# Side-chain chemistry at an antibody interface with Pcc1

The site examined on the transcription factor Pcc1, from the TACK group of archaea, posed a mixed chemical problem. Exposed methionine and phenylalanine side chains lay among lysines, arginines and polar groups, spread over a helix, strands and loops. An antibody Fv had to cover the nonpolar patches without burying their polar neighbours unpaired.

Target sequence: MKAKAVVRLNFSSDKQLQVVMQALKPEIDCSTTSRSKIFMNTESQTLILDFRATDTPALRAAMNSYLRLVDVAMNLLKFSE

Starting Fv: VH: QVQLVQSGAEVKKPGSSVKVSCKTSGGTFNDYAINWVRQAPGQGPEWMGRVVPVFGTANYAQKFQGRITITADKSTSTAYMELSSLTSEDTAIYYCARSLGLSPPDAFQYWGQGTLVTVSS VL: QSVLTQPPSASGTPGQRVTISCSGSSSNIDWFDVNWYQHLPGTAPKLLMSSDDERPSGVPARFSGSKSGTSASLAISGLRSEDEADYYCASYDLSLDAWVFGGGTKLTVL

Predicted structure:
Amino acid sequence: MKAKAVVRLNFSSDKQLQVVMQALKPEIDCSTTSRSKIFMNTESQTLILDFRATDTPALRAAMNSYLRLVDVAMNLLKFSE
Amino acid sequence: QVQLVQSGAEVKKPGSSVKVSCKTSGGTFNDYAINWVRQAPGQGPEWMGRVVPVFGTANYAQKFQGRITITADKSTSTAYMELSSLTSEDTAIYYCARSLGLSPPDAFQYWGQGTLVTVSS
Amino acid sequence: QSVLTQPPSASGTPGQRVTISCSGSSSNIDWFDVNWYQHLPGTAPKLLMSSDDERPSGVPARFSGSKSGTSASLAISGLRSEDEADYYCASYDLSLDAWVFGGGTKLTVL
Repeated sequence: MKAKAVVRLNFSSDKQLQVVMQALKPEIDCSTTSRSKIFMNTESQTLILDFRATDTPALRAAMNSYLRLVDVAMNLLKFSE
Repeated sequence: QVQLVQSGAEVKKPGSSVKVSCKTSGGTFNDYAINWVRQAPGQGPEWMGRVVPVFGTANYAQKFQGRITITADKSTSTAYMELSSLTSEDTAIYYCARSLGLSPPDAFQYWGQGTLVTVSS
Repeated sequence: QSVLTQPPSASGTPGQRVTISCSGSSSNIDWFDVNWYQHLPGTAPKLLMSSDDERPSGVPARFSGSKSGTSASLAISGLRSEDEADYYCASYDLSLDAWVFGGGTKLTVL
């Protein structure tokens, strides 16, 4: 059973977007596996994460992995302010 | 309205390199990937690679790894594709293209006019 | 040679319905959406259909798309002379980690 999800993350500034994108960059470069693929795009201050997976467990694993990195990046930005 | 304007046609000798430009106007340069697609005579289109301008990193089709470089210059809103070690099989029209919108993430809605690259001795 | 297979040509008379097929595999069309492009010689390609069956703004309703398993189809009803063009299907391929295209179908309006 194939599964997909699109996640839109709205940020309040270009700086927030840039910090998050830098944190995700190494993972996106290696995003393709035998069970999942992620596409990353932007629209203004919105980060768009498009997940495609072979099944719902693979989709959940991919989404959890990437959204955890977003959370880490946002927490680090708070400390630098 | 988003427009993609490419550099002019080029005639190249085998073994040389070509660098094609793609200038964006009428929209944001940073949104969505800028993709490069070529089409040789009598053949279907062939995706070469892409760059997302805000990342500055590119992804390439395996066929072109090692001889393609795709870059973005945010100050001029221009993407570049450079292909080295040219052979006659690289004779094609080269297009830049991008999406604008949500679905699918790389449905190429906007295309440049194309750049003919001819490789001959 | 193309990853996605299309008939090299199709034809019809004005007012008829024409269908152009696109055959792929479990590594592309089965997983990923199919897009269709219309290409008139001397112009840039035009996105004709996205997400298997979604028409972009400005595309007439007589164009429709469908997908079943590893195959996709573009249908043109009420065929007109201005529909004479090359038509390409496209999808993402997981094994190649790349966008892939069909070889194209040259549509002739008789």

All structures and changes in binding were computed from modelled interfaces, and none was measured. Numbering is sequential along each chain. H: and L: mark the antibody's heavy and light chains, and residues without a prefix belong to the target.

In the starting model, H:F55 lay against M21, K25 and M40. L:F32 covered F39 and R52, L:Y92 also met F39, and L:W31 rested on K2, A53 and T54. L:D30 formed a salt bridge and a backbone hydrogen bond with K2, while L:L94 lay along K37 and L:D97 paired with its charge. Each variant was built on the best design so far and compared with it.

## The heavy-chain periphery and CDR-L3

Engineering H:V52I into the starting Fv was predicted to make it a looser partner for the target. The valine, in CDR-H2, had no steady target contact, and the variant could not be placed on Pcc1 with confidence. The extra carbon may have disturbed the loop carrying H:F55, but the contacts offered no explanation.

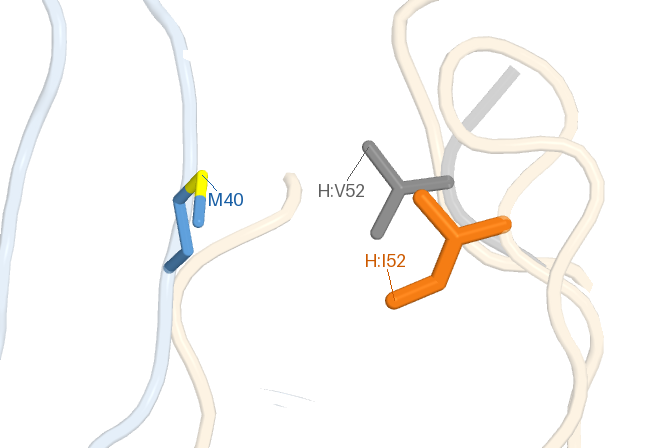
H:V52I is shown near M40, with the old side chain in gray, the new one in orange and the target residue in blue. Only one of the repeated predictions is pictured each time, with dashes for its possible hydrogen bonds; a bond that most other predictions lack is treated as absent in the text.

The H:A33V variant bound worse in the model. This CDR-H1 alanine also made no lasting contact, and no reliable complex emerged with valine. A branched side chain may have been too bulky here, although that remained an inference.

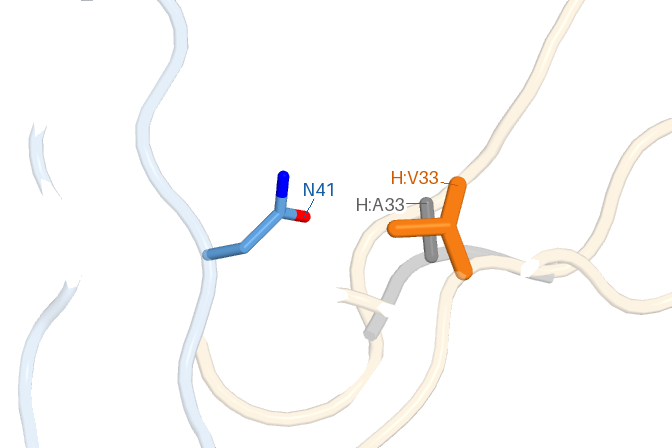
H:A33V is shown with target residue N41.

The H:N59R/H:P105N mutant was expected to bind less avidly than the starting design. H:N59 in CDR-H2 had no regular partner, and H:P105 in CDR-H3 only grazed N41, D50 and R52. The variant's placement was uncertain, so the added charge could not be separated from the loss of the rigid proline.

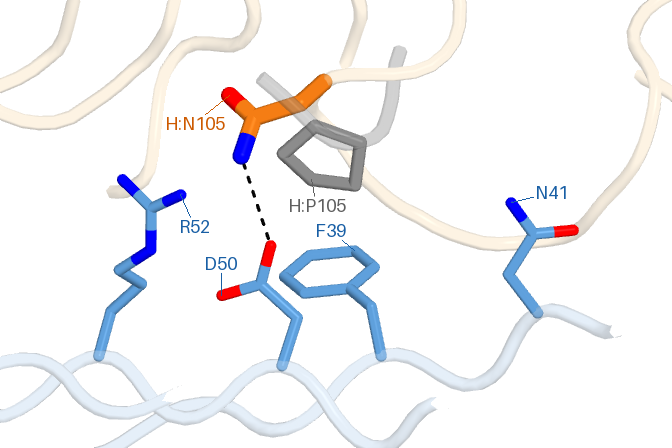
H:P105N is shown with F39, N41, D50 and R52.

With L:L94H/L:D97T, the Fv was predicted to be a looser partner. Both CDR-L3 residues had engaged K37, the leucine through nonpolar contact and the aspartate through a salt bridge. No dependable binding geometry was found. Threonine cannot replace a negative charge, which offered a plausible but untested cause.

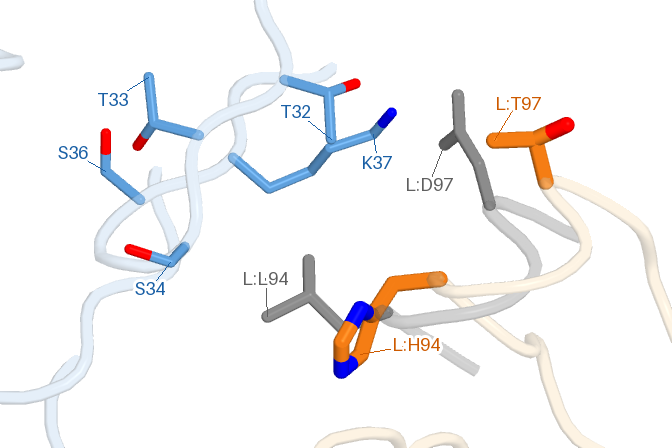
L:L94H/L:D97T is shown with T32, T33, S34, S36 and K37.

## The aromatic contacts and their surroundings

The H:F55R/L:F32Y variant was computed to bind worse and had no well-defined position on the target. It altered both the CDR-H2 ring on M21, K25 and M40 and the CDR-L1 ring on F39 and R52. Arginine would bring a positive charge near K25, and tyrosine would add a hydroxyl needing a partner; either could have been costly.

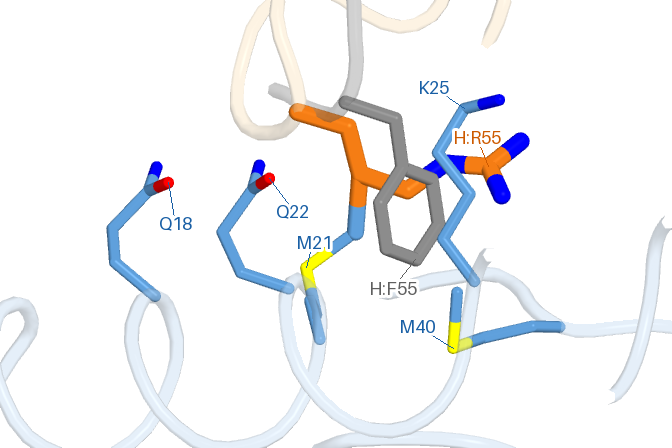
H:F55R is shown with Q18, M21, Q22, K25 and M40.

The L:Y92I mutant was expected to hold the target less avidly. The CDR-L3 tyrosine had rested against F39, and the isoleucine complex could not be modelled reliably. In this design, a short branched side chain apparently could not stand in for the broad ring.

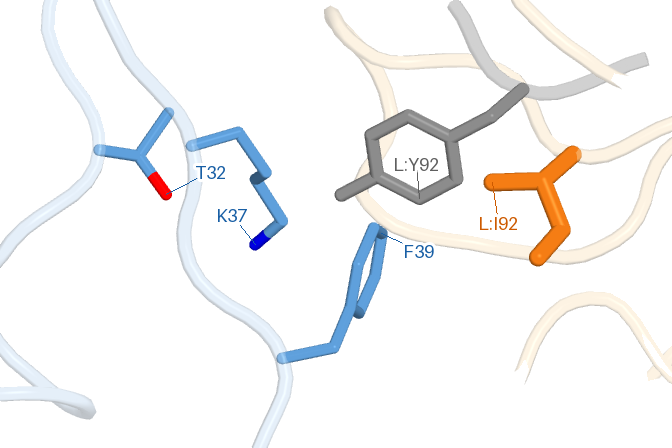
L:Y92I is shown with T32, K37 and F39.

Introducing H:P105N/L:F32W was predicted to loosen the association. The proline's contacts had been marginal, whereas the phenylalanine had covered F39 and R52. The larger indole might have crowded that surface, but no trustworthy complex was obtained and the accompanying proline substitution prevented attribution.

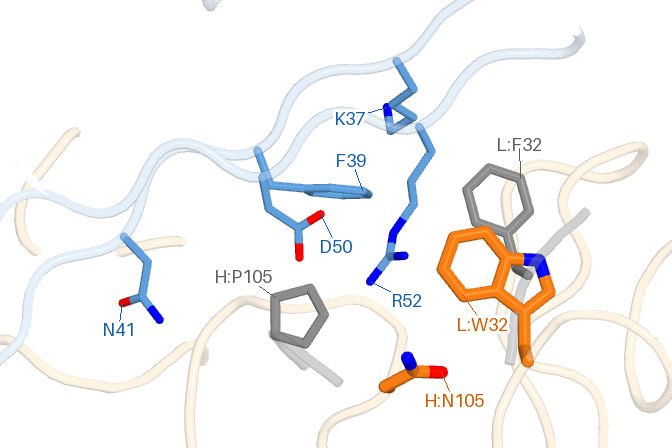
L:F32W and H:P105N are shown with K37, F39, N41, D50 and R52.

The H:A33Q/H:F55Y variant also bound worse by prediction, with no settled placement. It enlarged an alanine that had no steady contact and added a hydroxyl to the ring on M21, K25 and M40. Crowding at the first position or added polarity at the second could have been responsible.

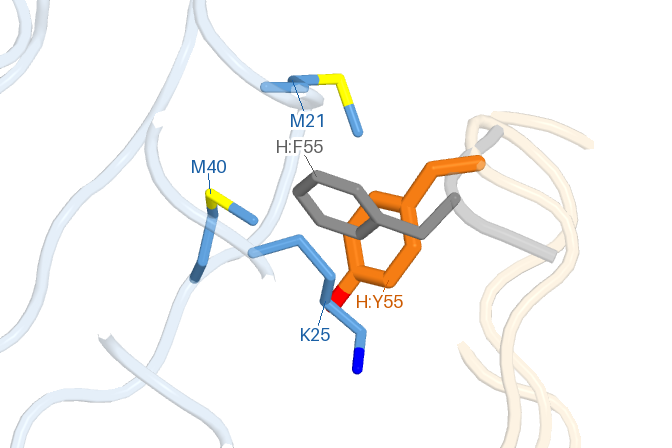
H:F55Y is shown with M21, K25 and M40.

The H:P105S mutant was expected to bind less avidly than the starting design. Although the proline had only brushed N41, D50 and R52, replacing it alone left the complex uncertain. Together with the asparagine variants, this suggested that its ring helped hold CDR-H3 in shape.

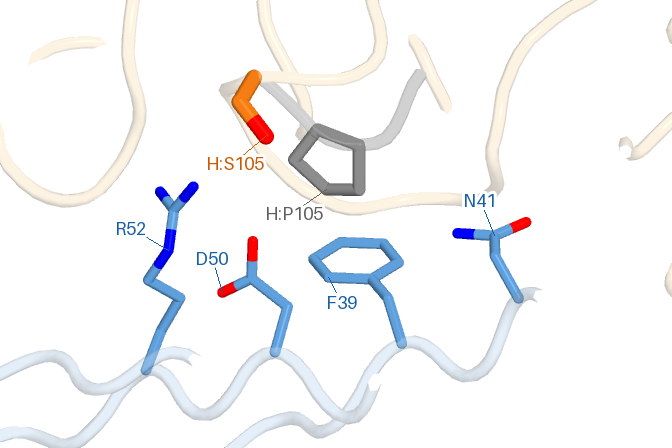
H:P105S, laid onto the earlier design's pose, is shown with F39, N41, D50 and R52.

H:A33N/L:F32Y was predicted to give a looser partner, again without a credible binding geometry. The phenylalanine had covered F39 and R52, while the alanine had no persistent contact. Every enlargement of H:A33 had accompanied a loss, consistent with limited room, but L:F32 had never been changed alone.

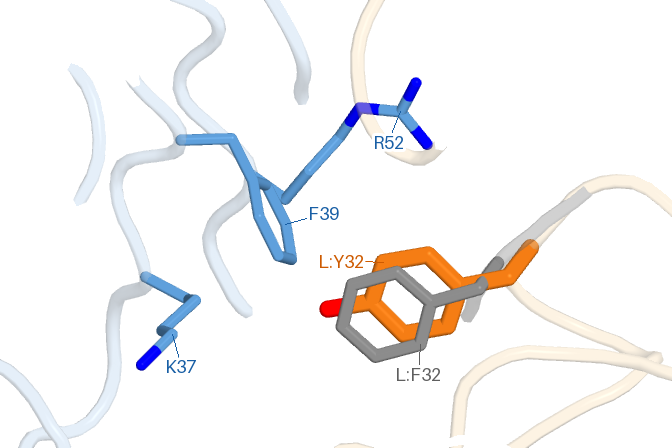
L:F32Y is shown with K37, F39 and R52.

## CDR-H3 and the strand around N41

The H:L102M/H:D106N variant bound better in the model and became the best design so far. H:L102 had made no steady contact, but the methionine lay against M21 and M40, and its backbone hydrogen-bonded to N41. H:D106 had scarcely reached N41, whereas the asparagine formed a hydrogen bond with it. A flexible, unbranched methionine suits a patch of other methionines, and a neutral amide can donate or accept hydrogen bonds without burying a charge. Both plausibly helped, but neither was tested alone.

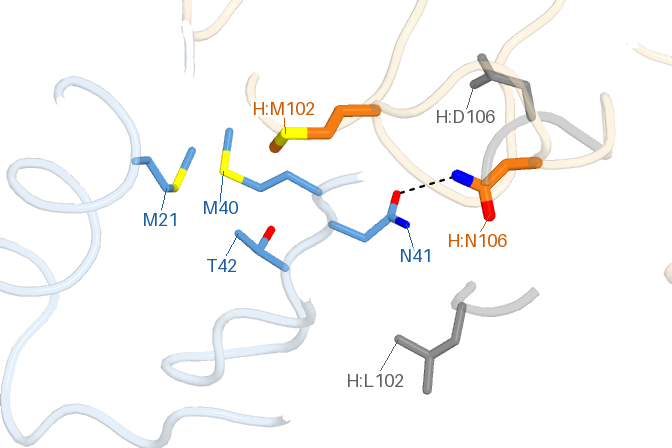
H:L102M/H:D106N is shown with M21, M40, N41 and T42, with the old binder laid onto the new pose.

Adding H:L100K gave a mutant expected to bind more avidly still, and it was carried forward. Neither leucine nor lysine at this CDR-H3 position touched the target consistently, so the contacts did not explain the gain.

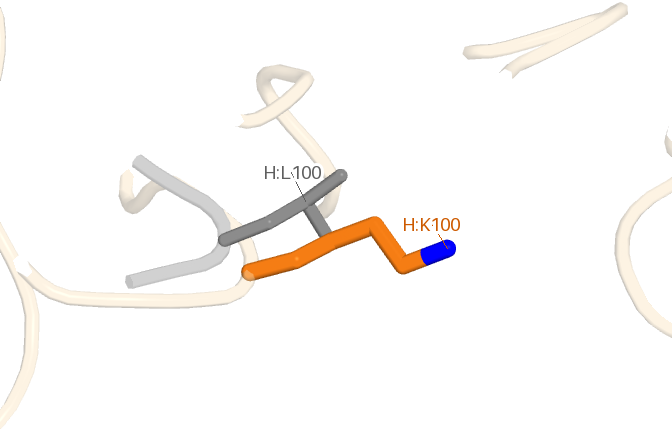
H:L100K is shown with no target residue close enough to be drawn.

H:M102T/H:S103N was predicted to make the Fv a much looser partner. The threonine kept the backbone hydrogen bond to N41 and added a hydrogen bond to the M40 backbone, but lost the methionine's nonpolar contacts. H:S103 had lain against F39 and bonded to N41 through both backbone and side chain; the asparagine only grazed N41.

The Fv also shifted, and H:V54 left M21. The L:Y92 contact with F39 and the L:D97 salt bridge to K37, both absent from the best design so far, reappeared. These gains evidently did not offset the weakened hold of CDR-H3.

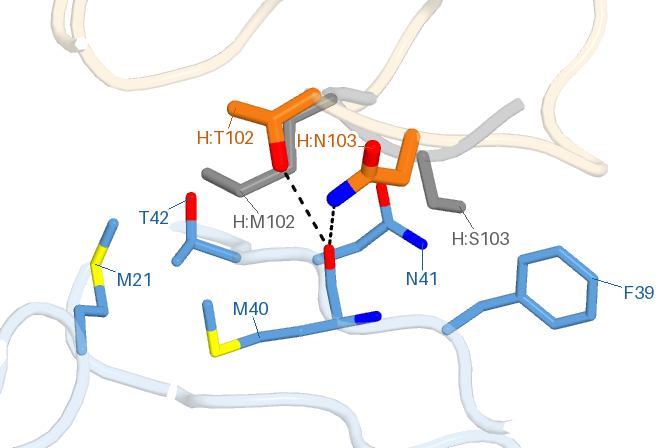
H:M102T/H:S103N is shown with M21, F39, M40, N41 and T42.

The H:D31E/H:S103R variant was computed to bind far worse and could not be placed reliably. H:D31 in CDR-H1 had only skirted T42, whereas the serine had been closely engaged with F39 and N41. Both larger replacements of H:S103 thus accompanied large losses, suggesting a tight space, though each came with a second substitution.

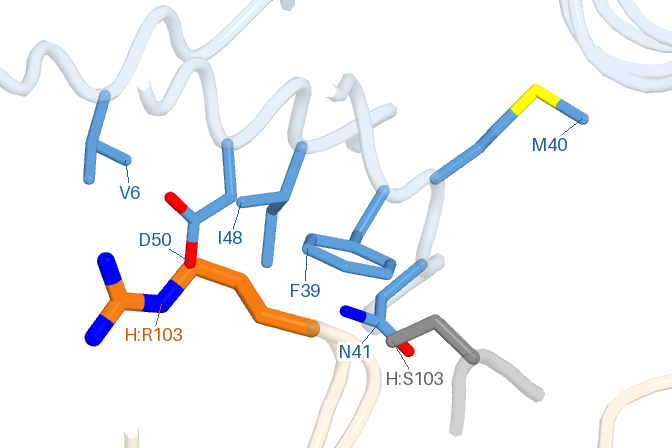
H:S103R, laid onto the earlier design's pose, is shown with V6, F39, M40, N41, I48 and D50.

## CDR-H2 and the helix

The H:F55H mutant was expected to bind far less avidly than the best design so far. The phenylalanine by then contacted Q22 as well as M21, K25 and M40, and the histidine complex had no dependable geometry. This isolated substitution suggested that a smaller, polar ring was a poor match for the methionines and the aliphatic stem of K25.

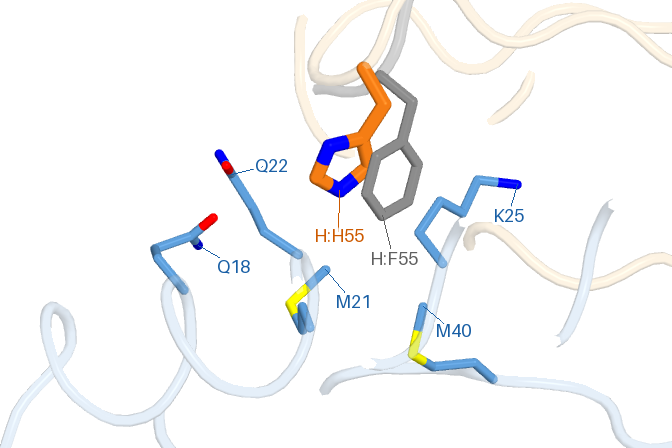
H:F55H is shown with Q18, M21, Q22, K25 and M40.

With H:F55N/H:P104G, the Fv was predicted to be a much looser partner, and its placement was unresolved. The variant removed both the ring over the helix and a CDR-H3 proline that had rested on F39. Lost nonpolar surface and a more flexible loop were both plausible causes.

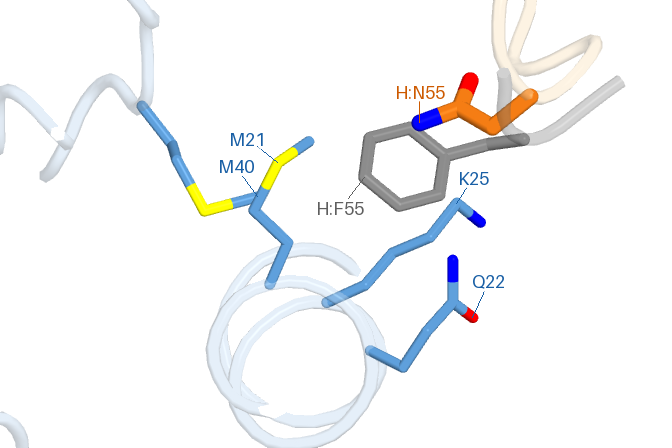
H:F55N is shown with M21, Q22, K25 and M40.

The H:V54I/H:F55Y variant bound far worse in the model. The isoleucine kept the valine's contact with M21 and also reached Q18, but the tyrosine retained only K25 and M40, losing M21 and Q22. L:Y92 again met F39, and L:D97 again paired with K37. The ring's departure from M21 may have outweighed these additions, although the effect of the isoleucine was not isolated.

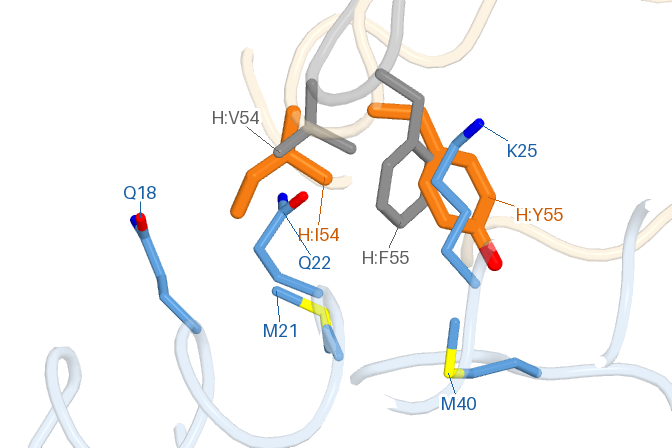
H:V54I/H:F55Y is shown with Q18, M21, Q22, K25 and M40.

## The light chain around K37

The L:I29F/L:L94D mutant was expected to bind more avidly than the best design so far and was retained. Position L:29 in CDR-L1 had no steady contact before or after. The aspartate preserved the leucine's contact with K37 and added a salt bridge, and L:W31 also came to rest on that lysine. Charge pairing was an attractive explanation, but an indirect contribution from L:F29 could not be excluded.

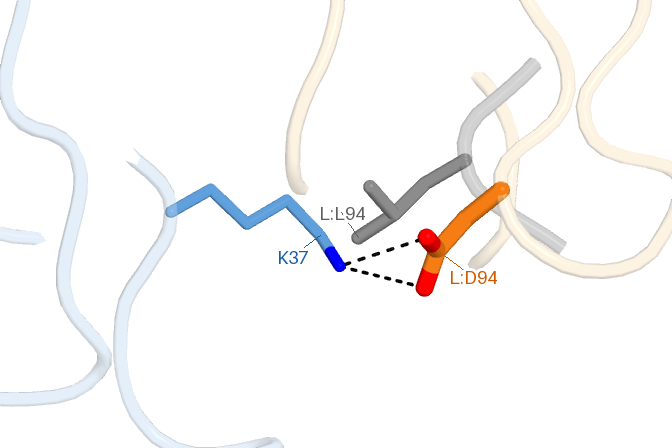
L:L94D is shown with K37.

## The resulting interface

The best design overall carried H:L100K/H:L102M/H:D106N and L:I29F/L:L94D. It was predicted to bind far better than the starting Fv, with moderate confidence in the modelled interface.

Final Fv: VH: QVQLVQSGAEVKKPGSSVKVSCKTSGGTFNDYAINWVRQAPGQGPEWMGRVVPVFGTANYAQKFQGRITITADKSTSTAYMELSSLTSEDTAIYYCARSKGMSPPNAFQYWGQGTLVTVSS VL: QSVLTQPPSASGTPGQRVTISCSGSSSNFDWFDVNWYQHLPGTAPKLLMSSDDERPSGVPARFSGSKSGTSASLAISGLRSEDEADYYCASYDDSLDAWVFGGGTKLTVL

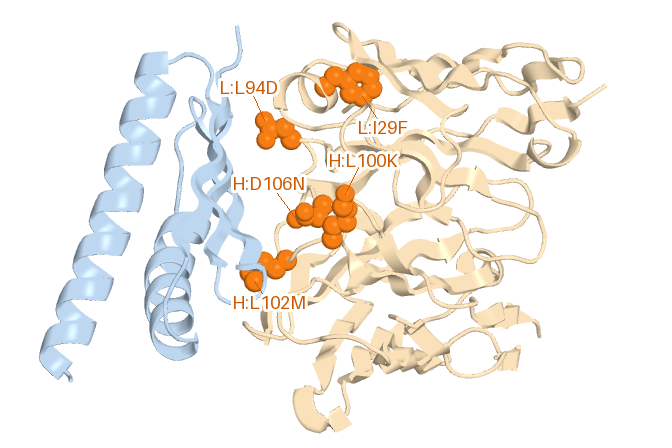
The final complex is shown with the target in pale blue, the binder in pale orange and the side chains that differ from the start as orange spheres.

The predictions favored nonpolar cover for M21 and M40, supplied by phenylalanine at H:55 and methionine at H:102, with H:V54 alongside on M21. At N41 they favored neutral hydrogen-bonding groups: the backbone of H:M102, a small serine at H:103 and an amide at H:106. F39 was covered by H:S103, H:P104, H:P105 and L:F32. On the light-chain side, the preferred design placed a carboxylate at L:94 against K37, while L:W31 spanned K2, K37, R52, A53 and T54 and made a backbone hydrogen bond to R52. H:K100 was favored for reasons the contacts did not reveal.

The predictions argued against more polar residues at H:55, larger ones at H:33 or H:103, and loss of the CDR-H3 prolines, although several of these were tested only in combination. H:V52 and L:Y92 were also better left alone in the starting design. Extra contacts elsewhere did not compensate when the hold on M21, M40 and N41 weakened.